Biochemist: The target is an ABM domain-containing protein from Mucilaginibacter.

Target sequence: MTLYEFEALNLNEKADAVWRGAFLADREEDGRRIQLYSLPGCYVEVFYDTEANKIVEFRAFSNTQRLAPYLAQINFI

Starting minibinder: PSPRDLKIKVLNSNASLEEKLQQYNIVEYQVMGEKGFKKMYRSNFKILFGEPSDKDKKALDKKADKRGEELKKVVKKLQ

The predicted pose of the binder on its target:
Amino acid sequence: MTLYEFEALNLNEKADAVWRGAFLADREEDGRRIQLYSLPGCYVEVFYDTEANKIVEFRAFSNTQRLAPYLAQINFI
Amino acid sequence: PSPRDLKIKVLNSNASLEEKLQQYNIVEYQVMGEKGFKKMYRSNFKILFGEPSDKDKKALDKKADKRGEELKKVVKKLQ
């Protein structure tokens, strides 16, 4: 699934596509939990508001340099 | 080797960023064990879809087991 195809999905379809992918890592930013999944052809971040217990955003990208923050947070565990 | 030692080896390797994250998943699987990995999959499901039913939990356990076996195969290729 290309980045462009993912962006066109509705929220339920995005959740299903993410679930079919492979969970890689998570990180935290400003009270949000961000989960990273690898899909065929792109990566997707699931932004989760832990206080509201709701998904705020699905953000897709293909640039592998955007994986670096996840490795940085591994060092704090 | 300790989980910390394994994490350091992954971070210092010449692997790509994605490969490092996948190798780190393998280390986390070894630390969590089978039961902890299943709990992680249930937590991830809950974030995406809400509280799993009993049938969902059974399917999640199978998915976690299948992923664990895939990760073990990746380790053998990297050794």
């Amino acid at each position: 699934m290309t980045l462009y195809e993912f962006e066109a999905l509705n929220l339920n379809e995005k959740a299903d596509a993410v679930w079919r992918g492979a969970f890689l890592a998570d990180r935290e930013e400003d009270g949000r939990r961000i989960q990273l999944y690898s899909l065929p052809g792109c990566y997707v971040e699931v932004f989760y508001d832990t206080e509201a217990n709701k998904i705020v955003e699905f953000r897709a990208f293909s640039n592998t340099q955007r994986l670096a923050p996840y490795l940085a947070q591994i060092n704090f565990i | 080797p300790s989980p910390r030692d394994l994490k350091i080896k992954v971070l210092n390797s010449n692997a790509s960023l994605e490969e490092k994250l996948q190798q780190y998943n393998i280390v986390e699987y070894q630390v969590m064990g089978e039961k902890g990995f299943k709990k992680m999959y249930r937590s991830n499901f809950k974030i995406l879809f809400g509280e799993p039913s009993d049938k969902d939990k059974k399917a999640l356990d199978k998915k976690a087991d299948k992923r664990g076996e895939e990760l073990k195969k990746v380790v053998k290729k990297l050794q």

Structural biologist: Every structure and binding effect we discuss is computed rather than measured.

Biochemist: Does Tyr41→Met make this binder stickier to the target?

Structural biologist: Yes, it is predicted to be stickier. On binder helix 3, both side chains only graze target Trp19, though flexible methionine may fit more easily. Elsewhere, binder Asn25 gains a hydrogen bond to target Phe23's backbone. This design becomes the reference, the best so far, on which swaps are built.

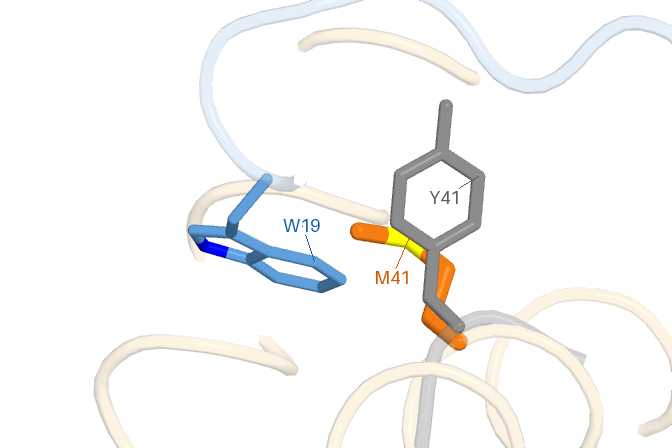
Binder Tyr41→Met beside target Trp19, with the old side chain gray, the new one orange and target residues blue. Throughout, dashed lines are the polar contacts of just the one model drawn; the discussion ignores those that don't recur across predictions.

Biochemist: True or false: Gln22→Val, Asn44→Tyr and Phe45→Leu would cost the binder some binding.

Structural biologist: True, predicted binding is lost, so the reference stays. On helix 3, binder Asn44 hydrogen-bonds to target Gln35. Tyrosine instead bonds to target Asp26 and Arg33 and packs more widely. Binder position 45 still meets target Trp19, and position 22 still skims target Leu24. Losing the original hydrogen bond or the phenylalanine ring might outweigh the gains, but the swaps aren't separated.

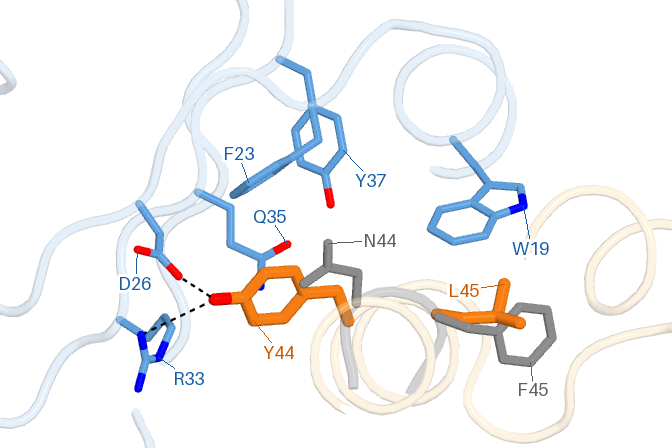
Binder Asn44→Tyr and Phe45→Leu with target Trp19, Phe23, Asp26, Arg33 and Gln35.

Biochemist: I'm deciding whether to order the design with Leu17→Ile, Tyr24→Leu and Leu48→Asp. Does it bind better or worse than the reference?

Structural biologist: Far worse in the prediction, with no reliable bound arrangement. In the reference, binder Leu17 touches target Leu67, Ala68 and Leu71, and binder Tyr24 touches target Ile74. Binder Leu48, on helix 3, nestles among target Ala15, Val18, Trp19 and Val46. Burying a charge in that greasy pocket is my main suspect, although the other swaps could contribute.

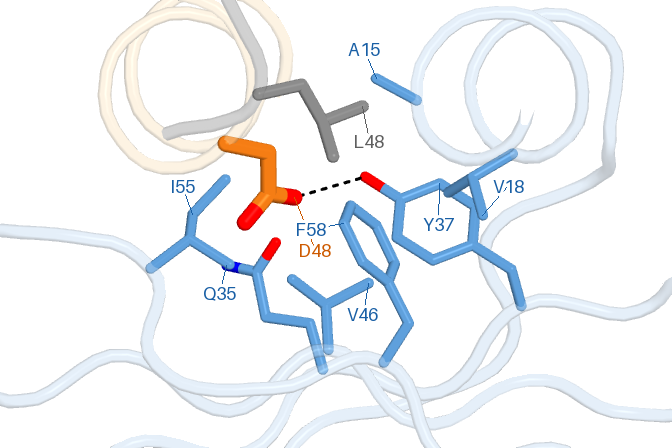
Binder Leu48→Asp with target Ala15, Val18, Val46 and Phe58.

Biochemist: Do Gln22→Ile and Asn25→Gln leave binding unchanged?

Structural biologist: No, computed binding goes up, making this the reference. Both sit on binder helix 2, where position 22 still only brushes target Leu24. Binder Asn25 hydrogen-bonds to the backbone of target Phe23 and Leu24; the longer glutamine keeps the former bond and rests against Leu24. Binder helix 1 also gains packing against target Leu71 and Ile74. The fit may be snugger, but neither swap can take sole credit.

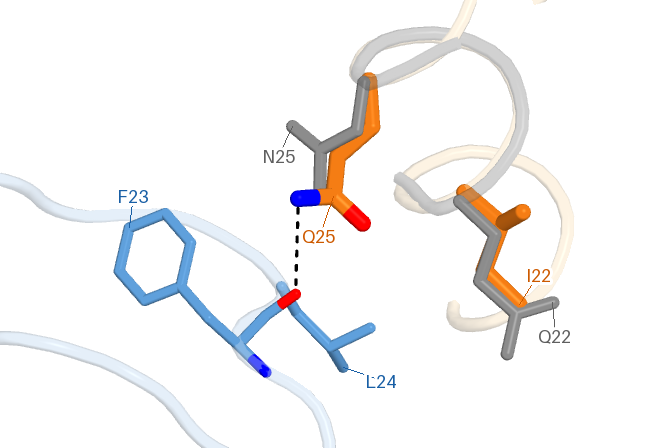
Binder Asn25→Gln and Gln22→Ile with target Phe23 and Leu24.

Biochemist: Do Arg4→Lys and Leu17→Ile make the binder stickier?

Structural biologist: No, it is modelled as less sticky, so neither is kept. Binder Arg4, on helix 1, leans on target Ile74, whereas lysine finds no lasting partner. Binder position 17 trades target Gln65 for Ala68, and binder Leu21 loses its packing against target Leu67 and Leu71. Those losses may outweigh new hydrogen bonds from binder Lys7.

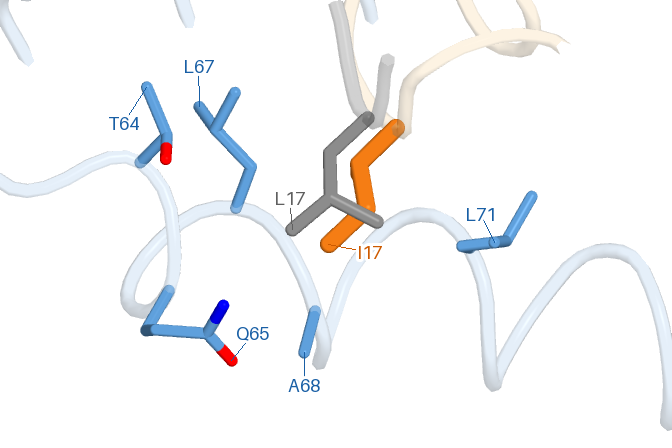
Binder Leu17→Ile with target Gln65, Leu67, Ala68 and Leu71.

Biochemist: True or false: Leu60→Ile would cost some binding.

Structural biologist: False; it gains predicted binding and becomes the reference. Either side chain reaches from binder helix 4 to target Trp19, and binder Phe49 now also contacts target Asp16. Isoleucine branches closer to the backbone, which may adjust the packing around the tryptophan, though the contacts say little more.

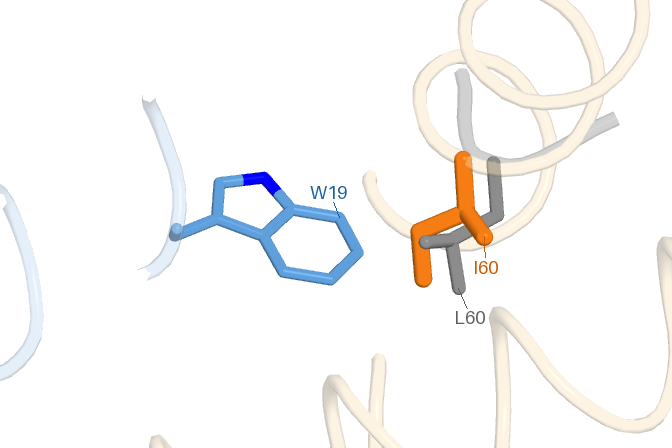
Binder Leu60→Ile beside target Trp19.

Biochemist: Should I order Lys20→Leu? Does it bind better or worse than the reference?

Structural biologist: Worse; expected binding drops, so lysine stays. On binder helix 2, leucine keeps the contact with target Leu71 and adds Phe76. However, binder Arg4 and Lys7 come off target Ile74, and the arginine forms a salt bridge with target Asp26. Rearranging helix 1's contacts may cost more than the added hydrophobic packing returns.

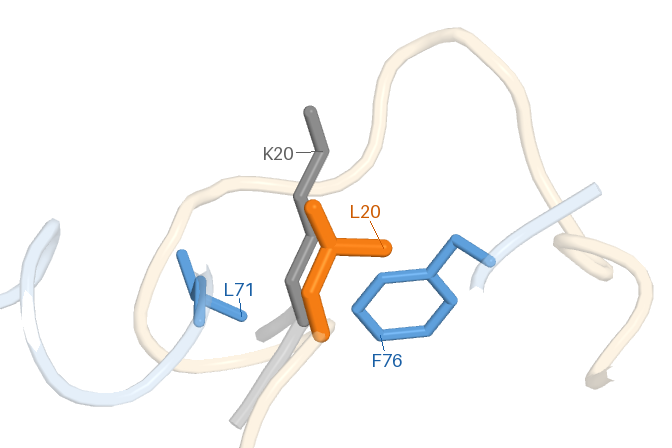
Binder Lys20→Leu with target Leu71 and Phe76.

Biochemist: Does Leu17→Asp leave binding unchanged?

Structural biologist: No, modelled binding goes down, and the reference stands. Near the start of binder helix 2, the shorter aspartate still touches target Leu67 and Leu71 but misses Gln65. Binder Arg4 and Ile8 also let go of target Ile74. The cause could be the loss of leucine's particular shape or those wider shifts.

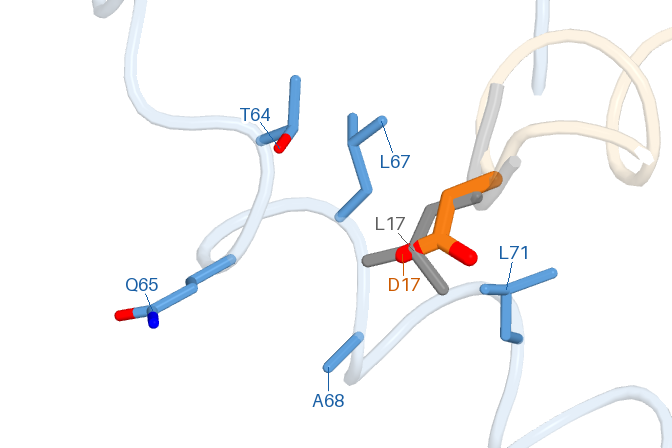
Binder Leu17→Asp with target Gln65, Leu67 and Leu71.

Biochemist: Does Ile47→Asn make the binder stickier?

Structural biologist: No, it is predicted to be far less sticky, so isoleucine stays. From binder helix 3, Ile47 lies across target Arg33, Gln35 and Tyr48, all on strands. Asparagine keeps the tyrosine contact and hydrogen-bonds to Gln35, but gives up the other packing. A polar amide must shed water to bind, so its new bond probably cannot repay the lost nonpolar coverage.

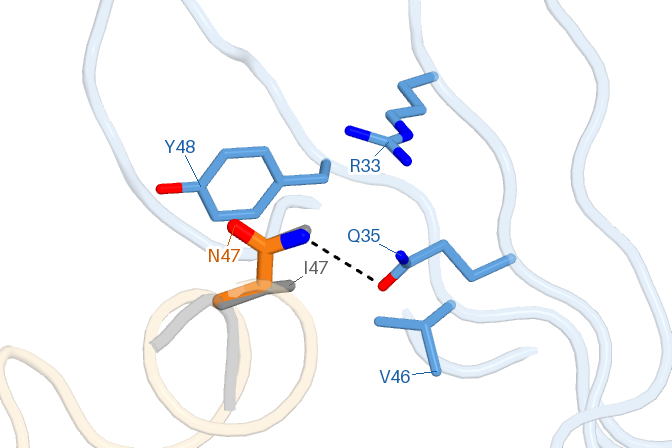
Binder Ile47→Asn with target Arg33, Gln35 and Tyr48.

Biochemist: True or false: Leu17→Asp, Tyr24→Ile and Ile26→Ala together would cost some binding.

Structural biologist: False; computed binding improves, and all three helix 2 swaps enter the reference. Binder Tyr24 touches target Leu71 and hydrogen-bonds to its backbone, whereas isoleucine settles against target Ile74, a good nonpolar match. Binder Arg4 and Lys7 shift from there to target Phe76. Binder Asp17 again misses target Gln65, and position 26 has no stable contact either way. Since aspartate alone is unfavorable, the gain probably involves one or both accompanying swaps.

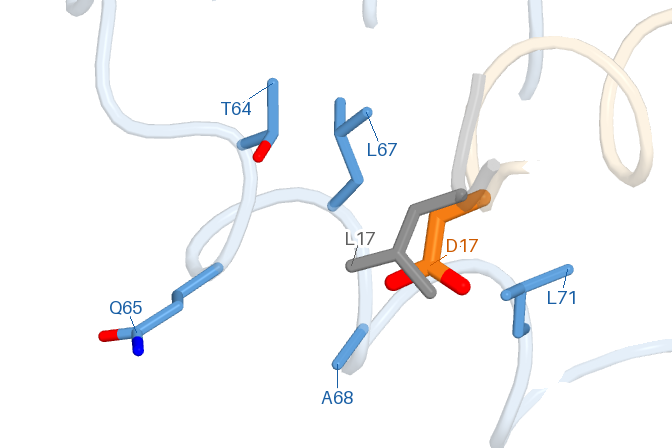
Binder Leu17→Asp near target Gln65, Leu67, Ala68 and Leu71.

Biochemist: I'm considering ordering Asp17→Ile. Is it better or worse than this reference?

Structural biologist: Neither; predicted binding is about the same, so aspartate remains. Isoleucine keeps target Leu67 and Leu71 and adds Gln65 and Ala68, while binder Leu21 loses target Leu67. These changes may cancel, and simply making position 17 greasier brings no evident benefit.

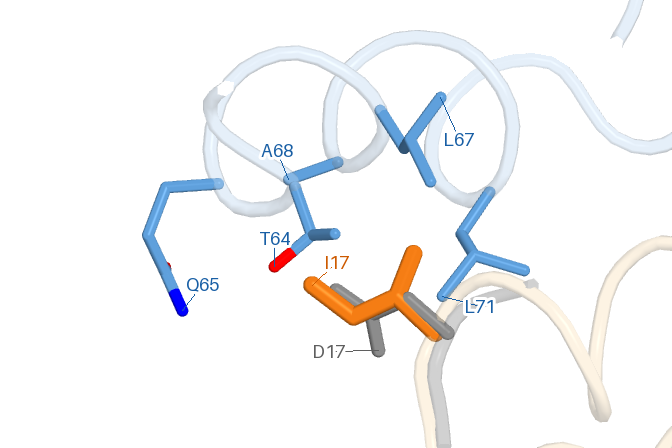
Binder Asp17→Ile with target Gln65, Leu67, Ala68 and Leu71.

Biochemist: Do Ile8→Lys, Gln30→Asn and Phe49→His leave binding unchanged?

Structural biologist: Yes, essentially unchanged as modelled, and the reference holds. At binder position 49, histidine covers target Ala15, Asp16 and Trp19 as phenylalanine does, suggesting another flat ring can serve. Binder Lys8 preserves isoleucine's contact with target Phe76, perhaps through its hydrocarbon stem. Neither residue at binder position 30 engages the target consistently.

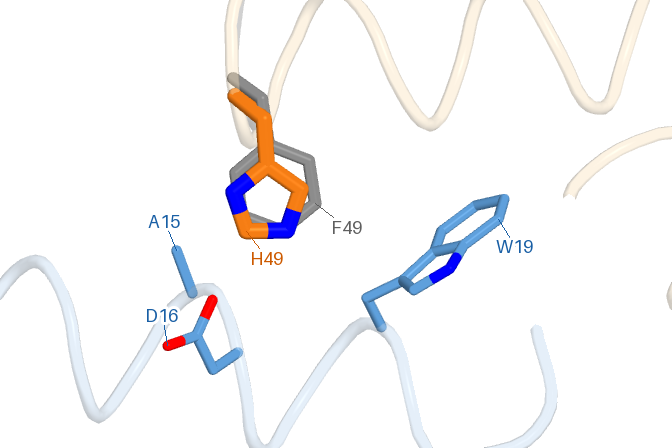
Binder Phe49→His with target Ala15, Asp16 and Trp19.

Biochemist: Do Asp5→Glu and Phe45→Trp make the binder stickier?

Structural biologist: No, it is expected to be about equally sticky, and neither is adopted. Either ring at binder position 45 rests on target Trp19, and the larger one finds no additional partner. Binder position 5, on helix 1, has no persistent target contact before or after.

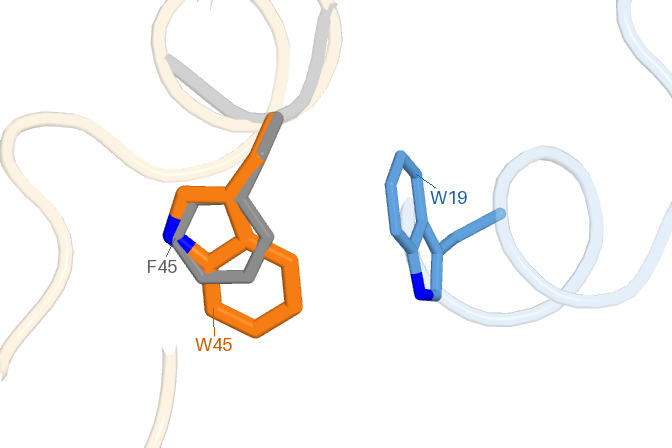
Binder Phe45→Trp beside target Trp19.

Biochemist: True or false: Lys57→Leu would cost some binding.

Structural biologist: False; predicted binding is retained, without a gain to displace the reference. Neither side chain at this binder helix 4 position holds on to the target, which probably explains the indifference. Binder Leu11 loses contact with target Ile74 at no apparent cost.

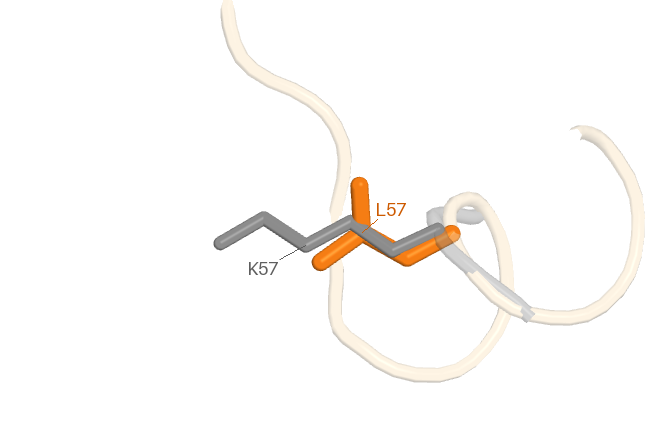
Binder Lys57→Leu, with no target residue close enough to draw.

Biochemist: Suppose I order Lys20→Tyr, Leu48→Glu and Arg67→Gly together. Does that design bind better or worse?

Structural biologist: Much worse by prediction, so the reference stays. No trustworthy placement emerges, leaving only the old contacts to interpret. Binder Lys20 lies against target Leu71, and binder Arg67 skims target Phe23 and Leu24. Binder Leu48 fills the hydrophobic pocket, where glutamate would presumably face the same burial penalty as aspartate. Glycine could also loosen helix 4, so the blame may be shared.

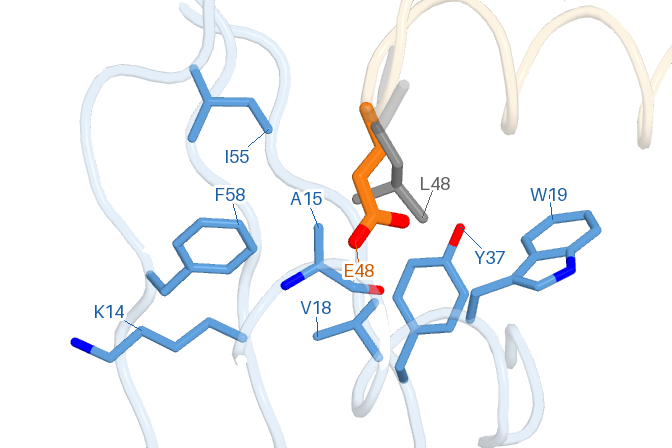
Binder Leu48→Glu laid onto the reference's pose, with target Ala15, Val18, Trp19 and Phe58.

Biochemist: Do Glu18→Asp, Leu21→Ile and Leu48→Gln leave binding unchanged?

Structural biologist: No, computed binding falls sharply, and none is kept. Shortening binder Glu18 removes its hydrogen bond to target Tyr43. Binder position 21 retains target Leu67, Tyr70 and Leu71 and adds Leu24. Binder Gln48 gives up leucine's pocket contacts, instead bonding to target Tyr37 and touching Ile55. Even a neutral polar group may suit that pocket poorly, although the lost Tyr43 bond could matter too.

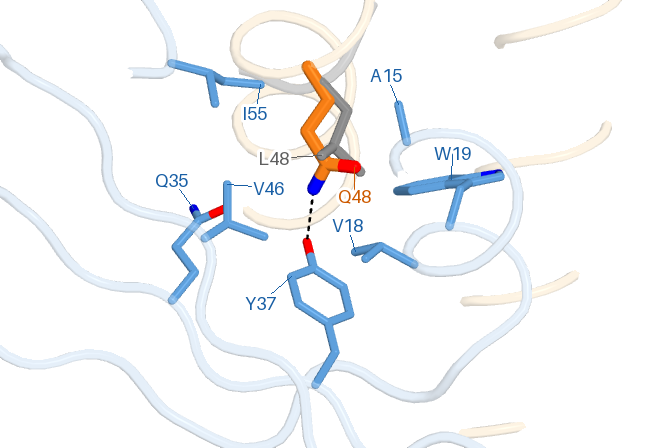
Binder Leu48→Gln with target Val18, Trp19, Tyr37, Val46 and Ile55.

Biochemist: Do Ile8→Lys, Glu34→Arg and Phe45→Trp make the binder stickier?

Structural biologist: No, about equally sticky in the prediction, so the reference remains. Binder positions 8 and 45 keep their respective target partners, Phe76 and Trp19. The charge reversal at binder position 34, on helix 3, likely matters little because neither residue settles against the target.

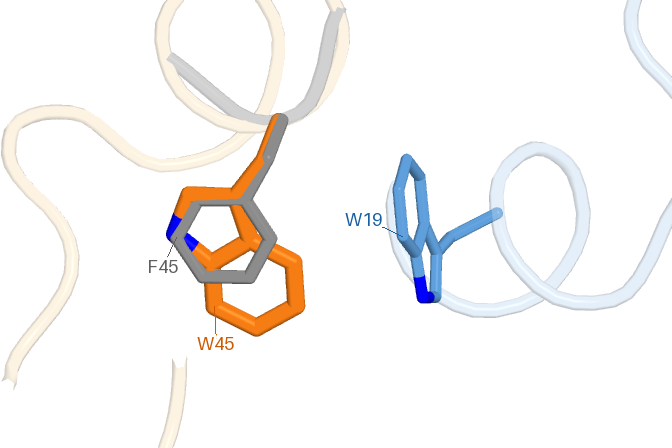
Binder Phe45→Trp with target Trp19.

Biochemist: True or false: Ile60→Val would cost some binding.

Structural biologist: False; modelled binding is about the same, and isoleucine stays. Valine is a carbon smaller but still reaches target Trp19. Both branch next to the backbone, unlike the original leucine, so shape may matter more than size here.

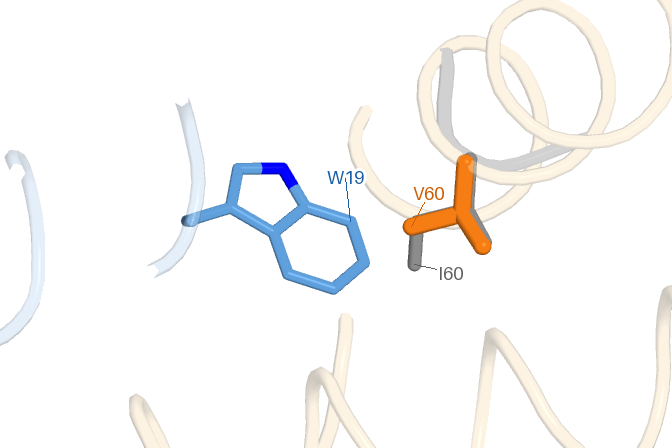
Binder Ile60→Val beside target Trp19.

Biochemist: Which design comes out best overall?

Structural biologist: The one carrying Leu17→Asp, Gln22→Ile, Tyr24→Ile, Asn25→Gln, Ile26→Ala, Tyr41→Met and Leu60→Ile. It is predicted to bind far better than the start, with a confidently modelled interface.

Its sequence is: PSPRDLKIKVLNSNASDEEKLIQIQAVEYQVMGEKGFKKMMRSNFKILFGEPSDKDKKAIDKKADKRGEELKKVVKKLQ

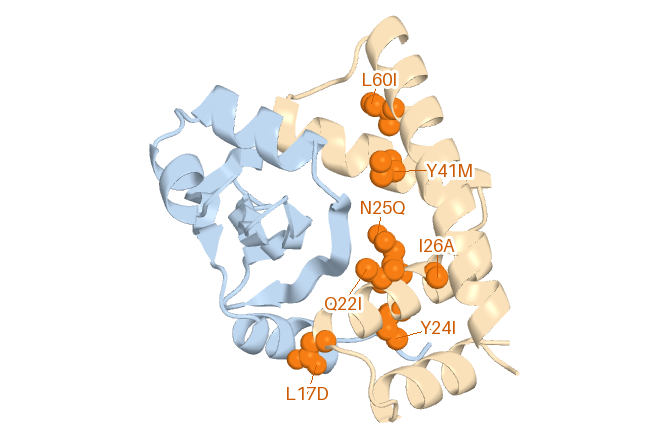
The whole final complex, with the target pale blue, the binder pale orange and side chains that differ from the start as orange spheres.

Biochemist: So what does this target want from a binder?

Structural biologist: The predictions favor a nonpolar anchor on binder helix 3: Leu48 in the pocket of target Ala15, Val18, Trp19, Val46 and Phe58, and Ile47 against target Tyr48. They also favor surrounding target Trp19 with binder Met41, rings at 45 and 49, and isoleucine or valine at 60.

A second patch, target Leu67, Tyr70, Leu71, Ile74 and Phe76, takes binder Leu11, Leu21 and Ile24, bordered by Arg4, Lys7 and Lys20. The best design also places polar groups where they have partners: binder Glu18 with target Tyr43, binder Asn44 with target Gln35, and binder Gln25 and Lys63 with the target backbone.

The predictions argue against asparagine at binder position 47, leucine at 20, and acidic or polar residues at 48, though that last warning rests on combined swaps. Extra bulk at 45 and changes at noncontacting positions such as 57 offer little expected gain.